Substitutions in a minibinder against a response regulatory domain

The target was a response regulatory domain-containing protein from unclassified Ignavibacteria.

Target sequence: MNILIVDDSPQIRINLKKFLSEIKGINVSGEAESSGDAVELINKIKPELIILDVELKNSSGFDVLKYVKKNMHSIVIMFTNHSSGYKNKAQAERADFFFDKTTELDKLLTTIKDLI

Starting binder sequence: SIYELIEELEEAESFEEAIEILEELKEILEEEPELFSEEIKRKILRVGWSKAMQLLKENKDDPEAYELNNRAMDILPKFLQ

The predicted pose of the binder on its target:
């Protein structure tokens, strides 16, 4: 299962990759810091799953979510801070899953394992 | 006890303290893995990750904090198995 990580924090992406490397059957195929870069990579690598932050470099993860839901079949897991403020919009925009970046790593990892 | 260590991890005020607790938890995992239910392992992952995120945020201008985070993140994923 090919995964794209979209988050504007290099340290968050480093940390996530350390956890994901312990899960058999997945591969982190790319990383992006902005919605524009994410869309370019999505078209190139056609990831099966996208871990997506809302607050990106000079852009919004909701733009990536809208693009994917219109054009792709990728599973989108929103993984973001201040999740209570974004949850209704993420639901309305049809995110597949939505987890808090600070408090819900365990749910993210369990969900990914179940999707393999 | 493992529960006391998890509580101490949740209350840790530095990366050094958190790493010491994580190393102790890892040592117990290696010697007595049967003590770690899936629920306990998920709690360690949740608490450890949240603590690291908190400490990085509080120390965002300290380069040493990022190195200490990397050390913590070398230990914490062992509880994913």
């Amino acid at each position: 299962m090919n995964i794209l990580i979209v988050d504007d924090s290099p340290q968050i992406r480093i940390n996530l990759k350390k956890f994901l490397s312990e899960i058999k059957g997945i591969n982190v195929s790319g990383e992006a810091e902005s919605s524009g870069d994410a869309v370019e990579l999505i078209n190139k690598i056609k990831p099966e799953l996208i871990i997506l932050d809302v607050e990106l470099k000079n852009s919004s993860g909701f733009d990536v979510l809208k693009y994917v839901k219109k054009n792709m079949h990728s599973i989108v897991i929103m993984f973001t801070n201040h999740s209570s403020g974004y949850k209704n919009k993420a639901q309305a925009e049809r995110a597949d899953f939505f987890f808090d970046k600070t408090t819900e790593l365990d749910k993210l990892l369990t969900t990914i394992k179940d999707l393999i | 006890s493992i529960y006391e260590l998890i509580e101490e991890l949740e209350e840790a005020e530095s990366f050094e303290e958190a790493i010491e607790i994580l190393e102790e938890l890892k040592e117990i995992l290696e010697e007595e893995p049967e003590l770690f239910s899936e629920e306990i392992k998920r709690k360690i992952l949740r608490v450890g990750w949240s603590k690291a995120m908190q400490l990085l945020k509080e120390n965002k201008d300290d380069p040493e904090a990022y190195e200490l985070n990397n050390r913590a993140m070398d230990i914490l994923p062992k509880f994913l198995q």

All structures and binding effects here are computed, and only experiments could confirm them.

Trial 1 made M53Q in binder helix 3 and L80Q in the C-terminal loop. M53 had packed against the target's I12 and K101, and L80 against its I23, L109 and K113. With both in place, the binder was predicted to bind worse. Q53 made only glancing contacts, while Q80 hydrogen-bonded to the target's F19 backbone but left I23. Polar amides may have replaced the hydrophobic packing poorly.

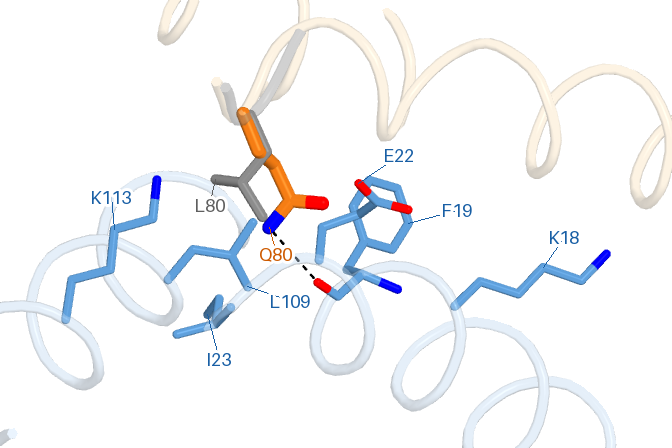
L80Q near target F19, E22, I23, L109 and K113, with the old side chain gray, the new one orange and target residues blue. Here and below, any dashes link polar atoms that lie close in one sampled model; the description keeps to bonds found in a majority of the models.

Trial 2 combined L76A in helix 4 with Q81E at the C-terminus. L76 had rested on the target's F19, and Q81 had hydrogen-bonded to its E22 backbone. The pair shifted predicted binding sharply for the worse. A76 still reached F19, but E81 lay close to the like-charged E22. Repulsion and a smaller hydrophobic side chain could both have contributed.

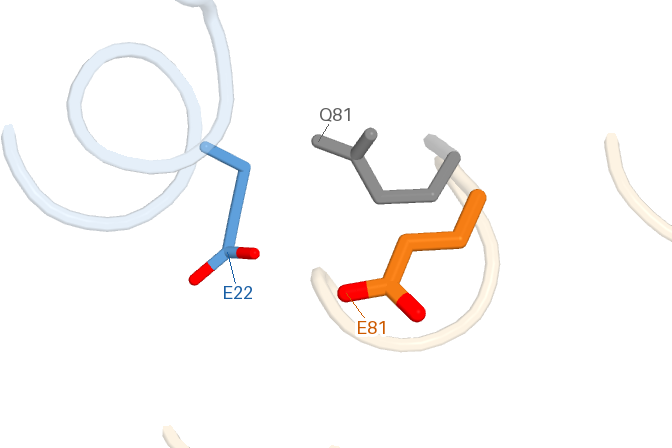
Q81E beside target E22.

Trial 3 changed the same F19 and E22 partners with L76I and Q81I. According to the prediction, this probably impaired recognition. I76 kept the F19 contact, while I81 lost the hydrogen bond and only grazed the target's K113. The missing bond or the altered branching at 76 might explain it.

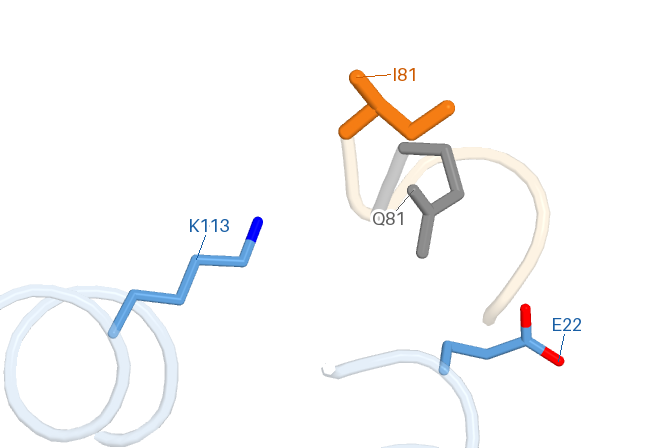
Q81I with target E22 and K113.

Trial 4 paired R46K in helix 3 with L76S. R46 had formed a salt bridge with the target's D106, and L76 had lain against its F19. Expected affinity was lower. K46 kept the charge but not the bridge, perhaps because lysine is shorter, and S76 offered the aromatic ring a small polar partner.

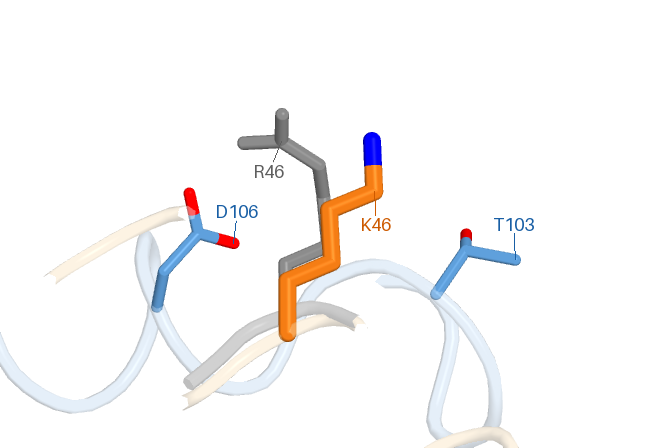
R46K with target T103 and D106.

Trial 5 introduced R46N, again at the D106 salt bridge, and P77F in helix 4, where proline had packed against the target's K18 and F19. The variant was modelled as a worse binder than the starting design. N46 hydrogen-bonded to target D106 and nearby backbone, and F77 contacted F19 and E22. However, binder Y66 and N70 lost the target's Q11, suggesting that helix 4 had been displaced.

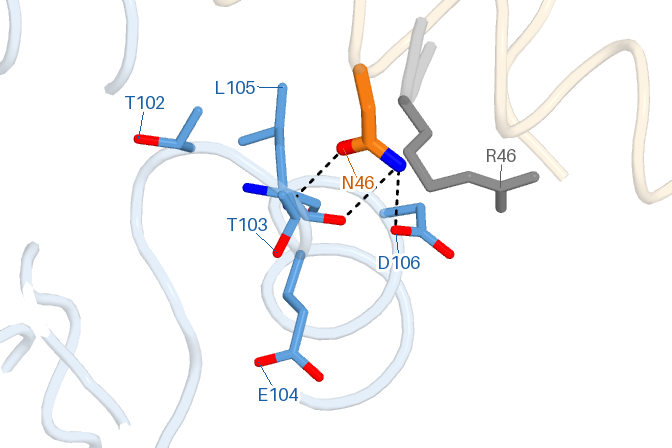
R46N with target T102, T103, E104, L105 and D106.

Trial 6 tested P77V alone, at the position against the target's K18 and F19. With valine there, the binder was predicted to bind better, and this became the working design. V77 kept both contacts, and binder M73 gained K18, although L80 traded the target's I23 and L109 for F19. Valine restores the backbone NH that proline lacks, which may have suited the helix while keeping a compact hydrophobic contact.

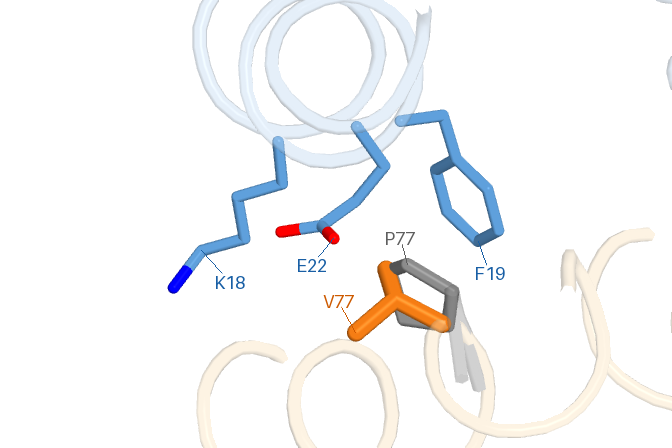
P77V with target K18, F19 and E22.

Trial 7 made W49I in helix 3. W49 had touched the target's N15, L16, F19, F79 and L105 and hydrogen-bonded to its K101 backbone. The substitution moved predicted binding strongly in the unfavorable direction. I49 retained only F19 and L105. Isoleucine probably could not fill the space of the indole ring, and it has no side-chain hydrogen-bond donor.

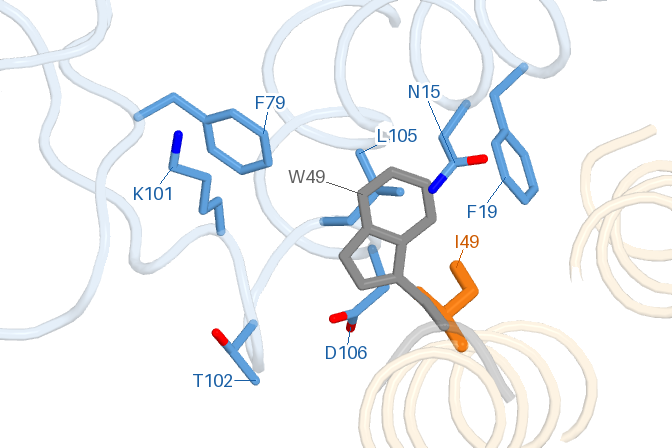
W49I with target N15, F19, F79, K101, T102 and L105.

Trial 8 combined L45I in helix 3 with L80V. Both leucines had contacted the target's F19, and L80 also its E22. By the calculation, the pair probably enhanced recognition, and both joined P77V in the working design. I45 packed against target L105 and D106 instead, V80 kept its predecessor's partners, and binder V77 gained E22. The beta-branched side chains may have fitted more closely, though their contributions were not separated.

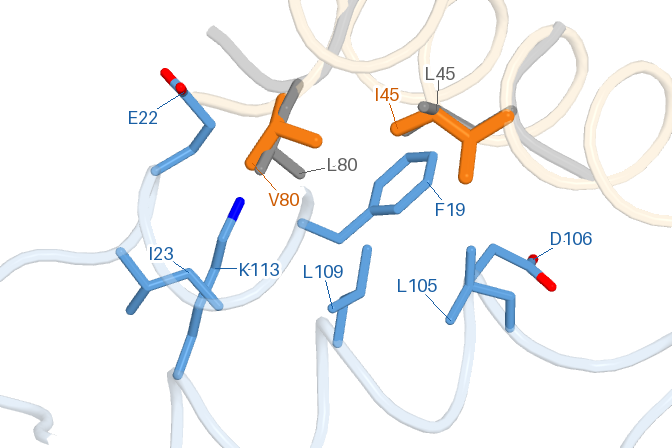
L45I and L80V with target F19, E22, L105 and D106.

Trial 9 made R46S and V77N, replacing the salt-bridge partner of the target's D106 and the valine against its K18, F19 and E22. Predicted affinity was much lower. S46 scarcely reached D106, and N77 hydrogen-bonded to E22 and the K18 backbone but left F19. The new bonds apparently did not make up for the lost charge pairing and hydrophobic contact.

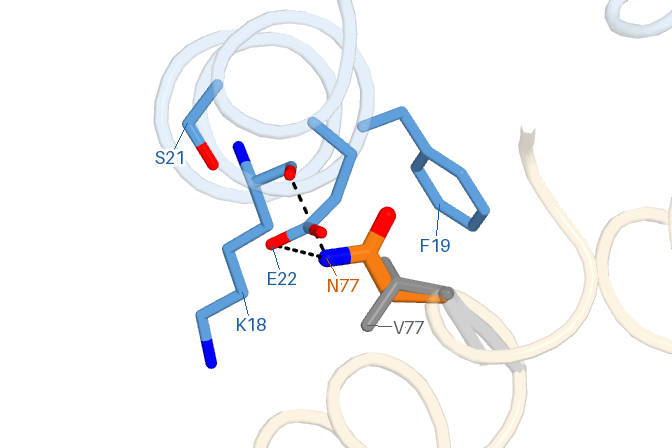
V77N with target K18, F19, S21 and E22.

Trial 10 placed S50G and M53N in helix 3. S50 had brushed the target's T102 and T103, and M53 had packed against its I12. The variant was computed to bind about as well as the working design and was not adopted. Both new residues made only faint contacts, suggesting that the original side chains contributed little in this setting.

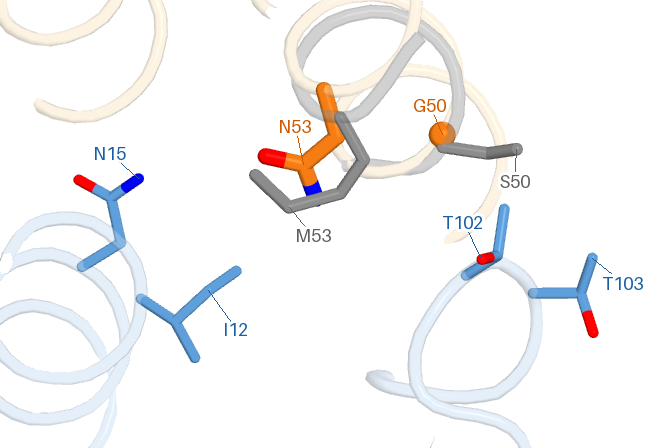
S50G and M53N with target I12, N15, T102 and T103.

Trial 11 paired R46Y with N70Y in helix 4. R46 had bridged to the target's D106, and N70 had hydrogen-bonded to its Q11. With the two tyrosines, the binder was expected to bind about the same, so neither was kept. Y46 packed against target T103 and D106, and Y70 against Q11, I14 and N15. Broader packing may have offset the lost polar interactions.

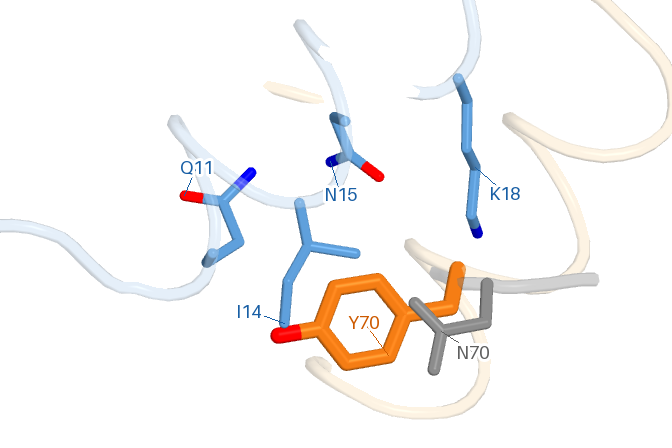
N70Y with target Q11, I14, N15 and K18.

Trial 12 made S14D, in a binder loop with no lasting target contact, and V80L, restoring leucine against the target's F19 and E22. The pair shifted predicted binding unfavorably. D14 stayed off the interface and L80 kept both partners, but binder I45 lost D106 and V77 lost E22. This hinted that valine fitted better at 80, although an indirect effect of D14 remained possible.

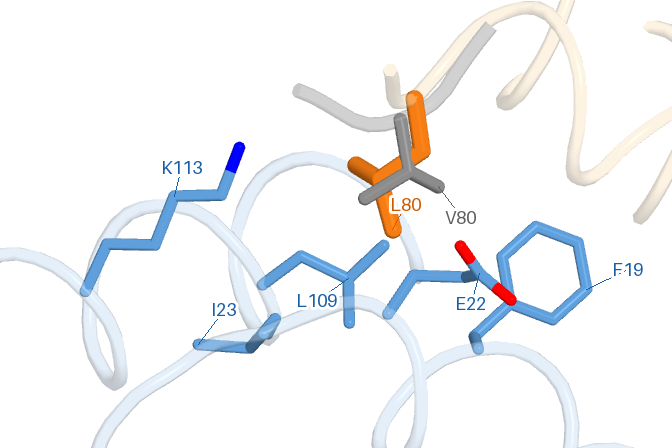
V80L with target F19, E22, I23, L109 and K113.

Trial 13 combined L76K with Q81S. L76 had packed against the target's F19, while Q81 by then only grazed its E22. In the prediction, recognition was probably severely impaired. K76 still touched F19, and the S81 backbone hydrogen-bonded to target K113. A charge beside the aromatic ring may have been costly, but the contacts did not explain so large a drop.

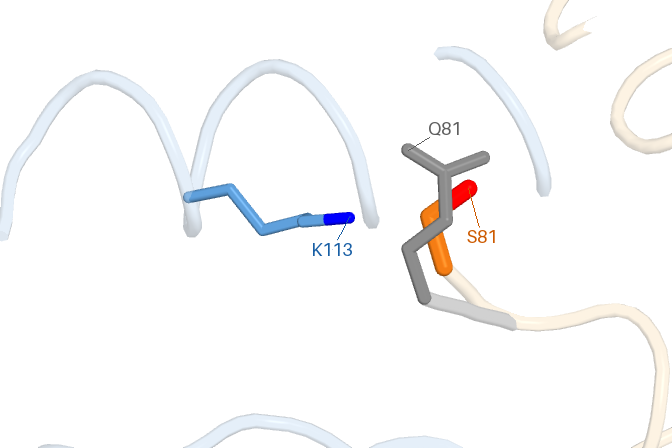
Q81S beside target K113.

Trial 14 made W49Y and V80I. W49 had spanned the target's N15, L16, F19, F79, T102 and L105 and bonded to its K101 backbone, and V80 had touched its F19 and E22. Modelled affinity was lower. I80 added contacts with target L109 and K113, whereas Y49 hydrogen-bonded to N15 but lost L16, F79, K101 and T102. As with isoleucine, a smaller side chain at 49 was a likely cause.

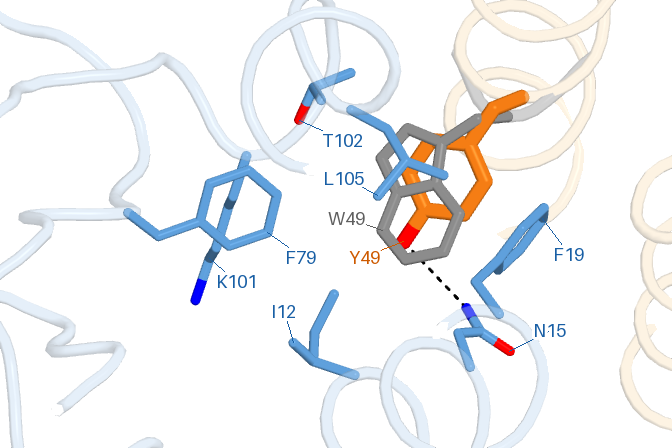
W49Y with target N15, F19, F79, K101, T102 and L105.

Trial 15 introduced R42V and L56Q in helix 3. R42 had lightly touched the target's D106 and T110, and L56 its Q11 and N15. The variant was predicted to be about as good a binder as the working design, which was retained. V42 packed against D106, and Q56 hydrogen-bonded to Q11 while binder N70 lost its own bond there, so gains and losses may have cancelled.

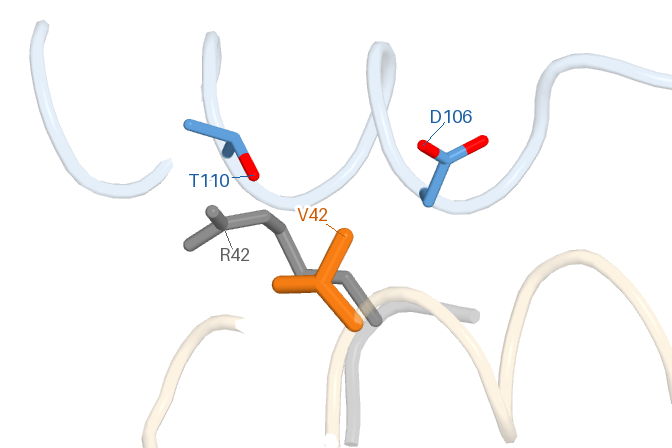
R42V with target D106 and T110.

Trial 16 made S1G at the binder's N-terminus, which had no persistent target contact. With glycine there, predicted binding was about the same, and serine was retained. G1 also stayed clear of the target.

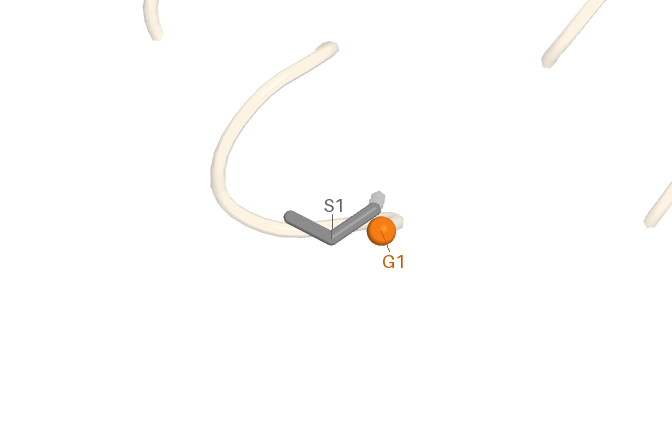
S1G, with no target residue close enough to draw.

Trial 17 reversed a charge with D61K, in a binder loop outside the interface. This left computed binding roughly where it was and was not carried forward. K61 found no stable partner on the target, so its charge probably mattered little.

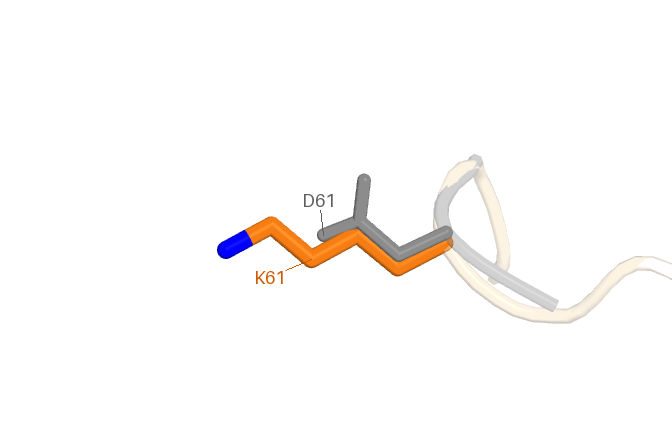
D61K, with no target residue near enough to show.

Trial 18 tested I21T in binder helix 2, another position without regular target contact. The prediction was that recognition probably remained intact, and isoleucine stayed. T21 likewise made no lasting contact, consistent with the neutral result.

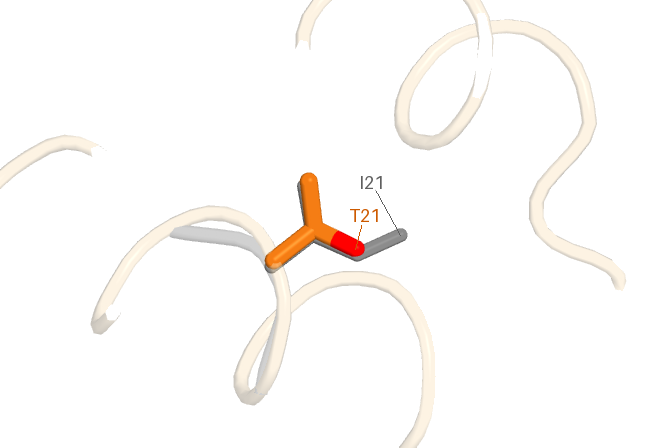
I21T, with no target residue within drawing range.

Trial 19 paired S50G with Y66H in helix 4. S50 had skimmed the target's T102 and T103, and Y66 had packed against its Q11. Expected affinity was essentially unchanged, and neither was adopted. G50 grazed T102, while H66 kept the Q11 packing and added a hydrogen bond, suggesting that either ring could serve.

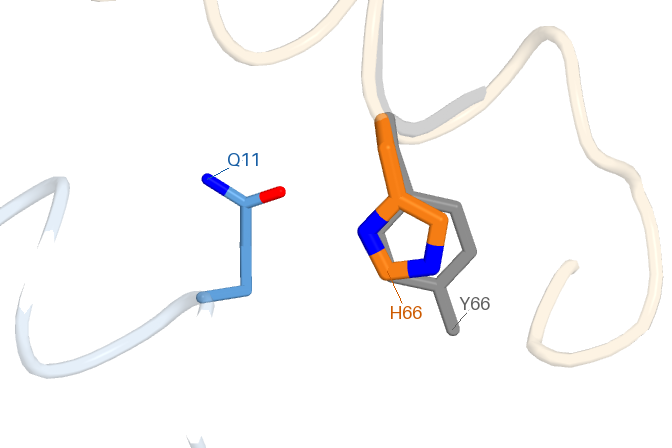
Y66H beside target Q11.

The best design overall came from trial 8 and carried L45I, P77V and L80V. It was predicted to bind far better than the starting design, with a confidently modelled interface.

Final binder sequence: SIYELIEELEEAESFEEAIEILEELKEILEEEPELFSEEIKRKIIRVGWSKAMQLLKENKDDPEAYELNNRAMDILVKFVQ

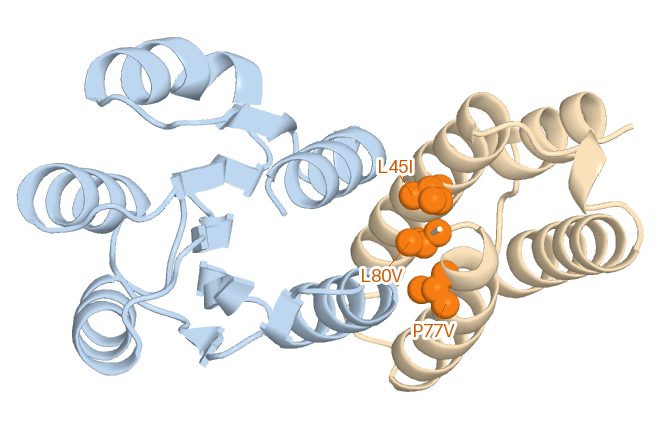
The final complex, with the target pale blue, the binder pale orange and the side chains of L45I, P77V and L80V as orange spheres.

For this target, the predictions favor tryptophan at binder position 49, reaching the hydrophobic L16, F19, F79 and L105 and hydrogen-bonding to the K101 backbone. They also favor nonpolar side chains around the target's F19, supplied by binder M73, L76, V77 and V80, with I45 against the target's L105. Valine at 77 was the only gain traced to a single substitution, while I45 and V80 succeeded as a pair.

Around this core, the favored design paired binder R46 with target D106 and binder D74 with target K18, while N69 and N70 hydrogen-bonded in the target's Q11 and N15 region. Tyrosines at 46 and 70 were tolerated together, and positions 42, 50, 56 and 66 also accepted changes.

The predictions argue against shrinking W49. More tentatively, since these substitutions came in pairs, they argue against replacing L76, putting lysine or a short polar residue at 46, placing a bulky or polar residue at 77, enlarging V80, or bringing a negative charge near the target's E22. Added hydrogen bonds alone were a poor guide to predicted binding.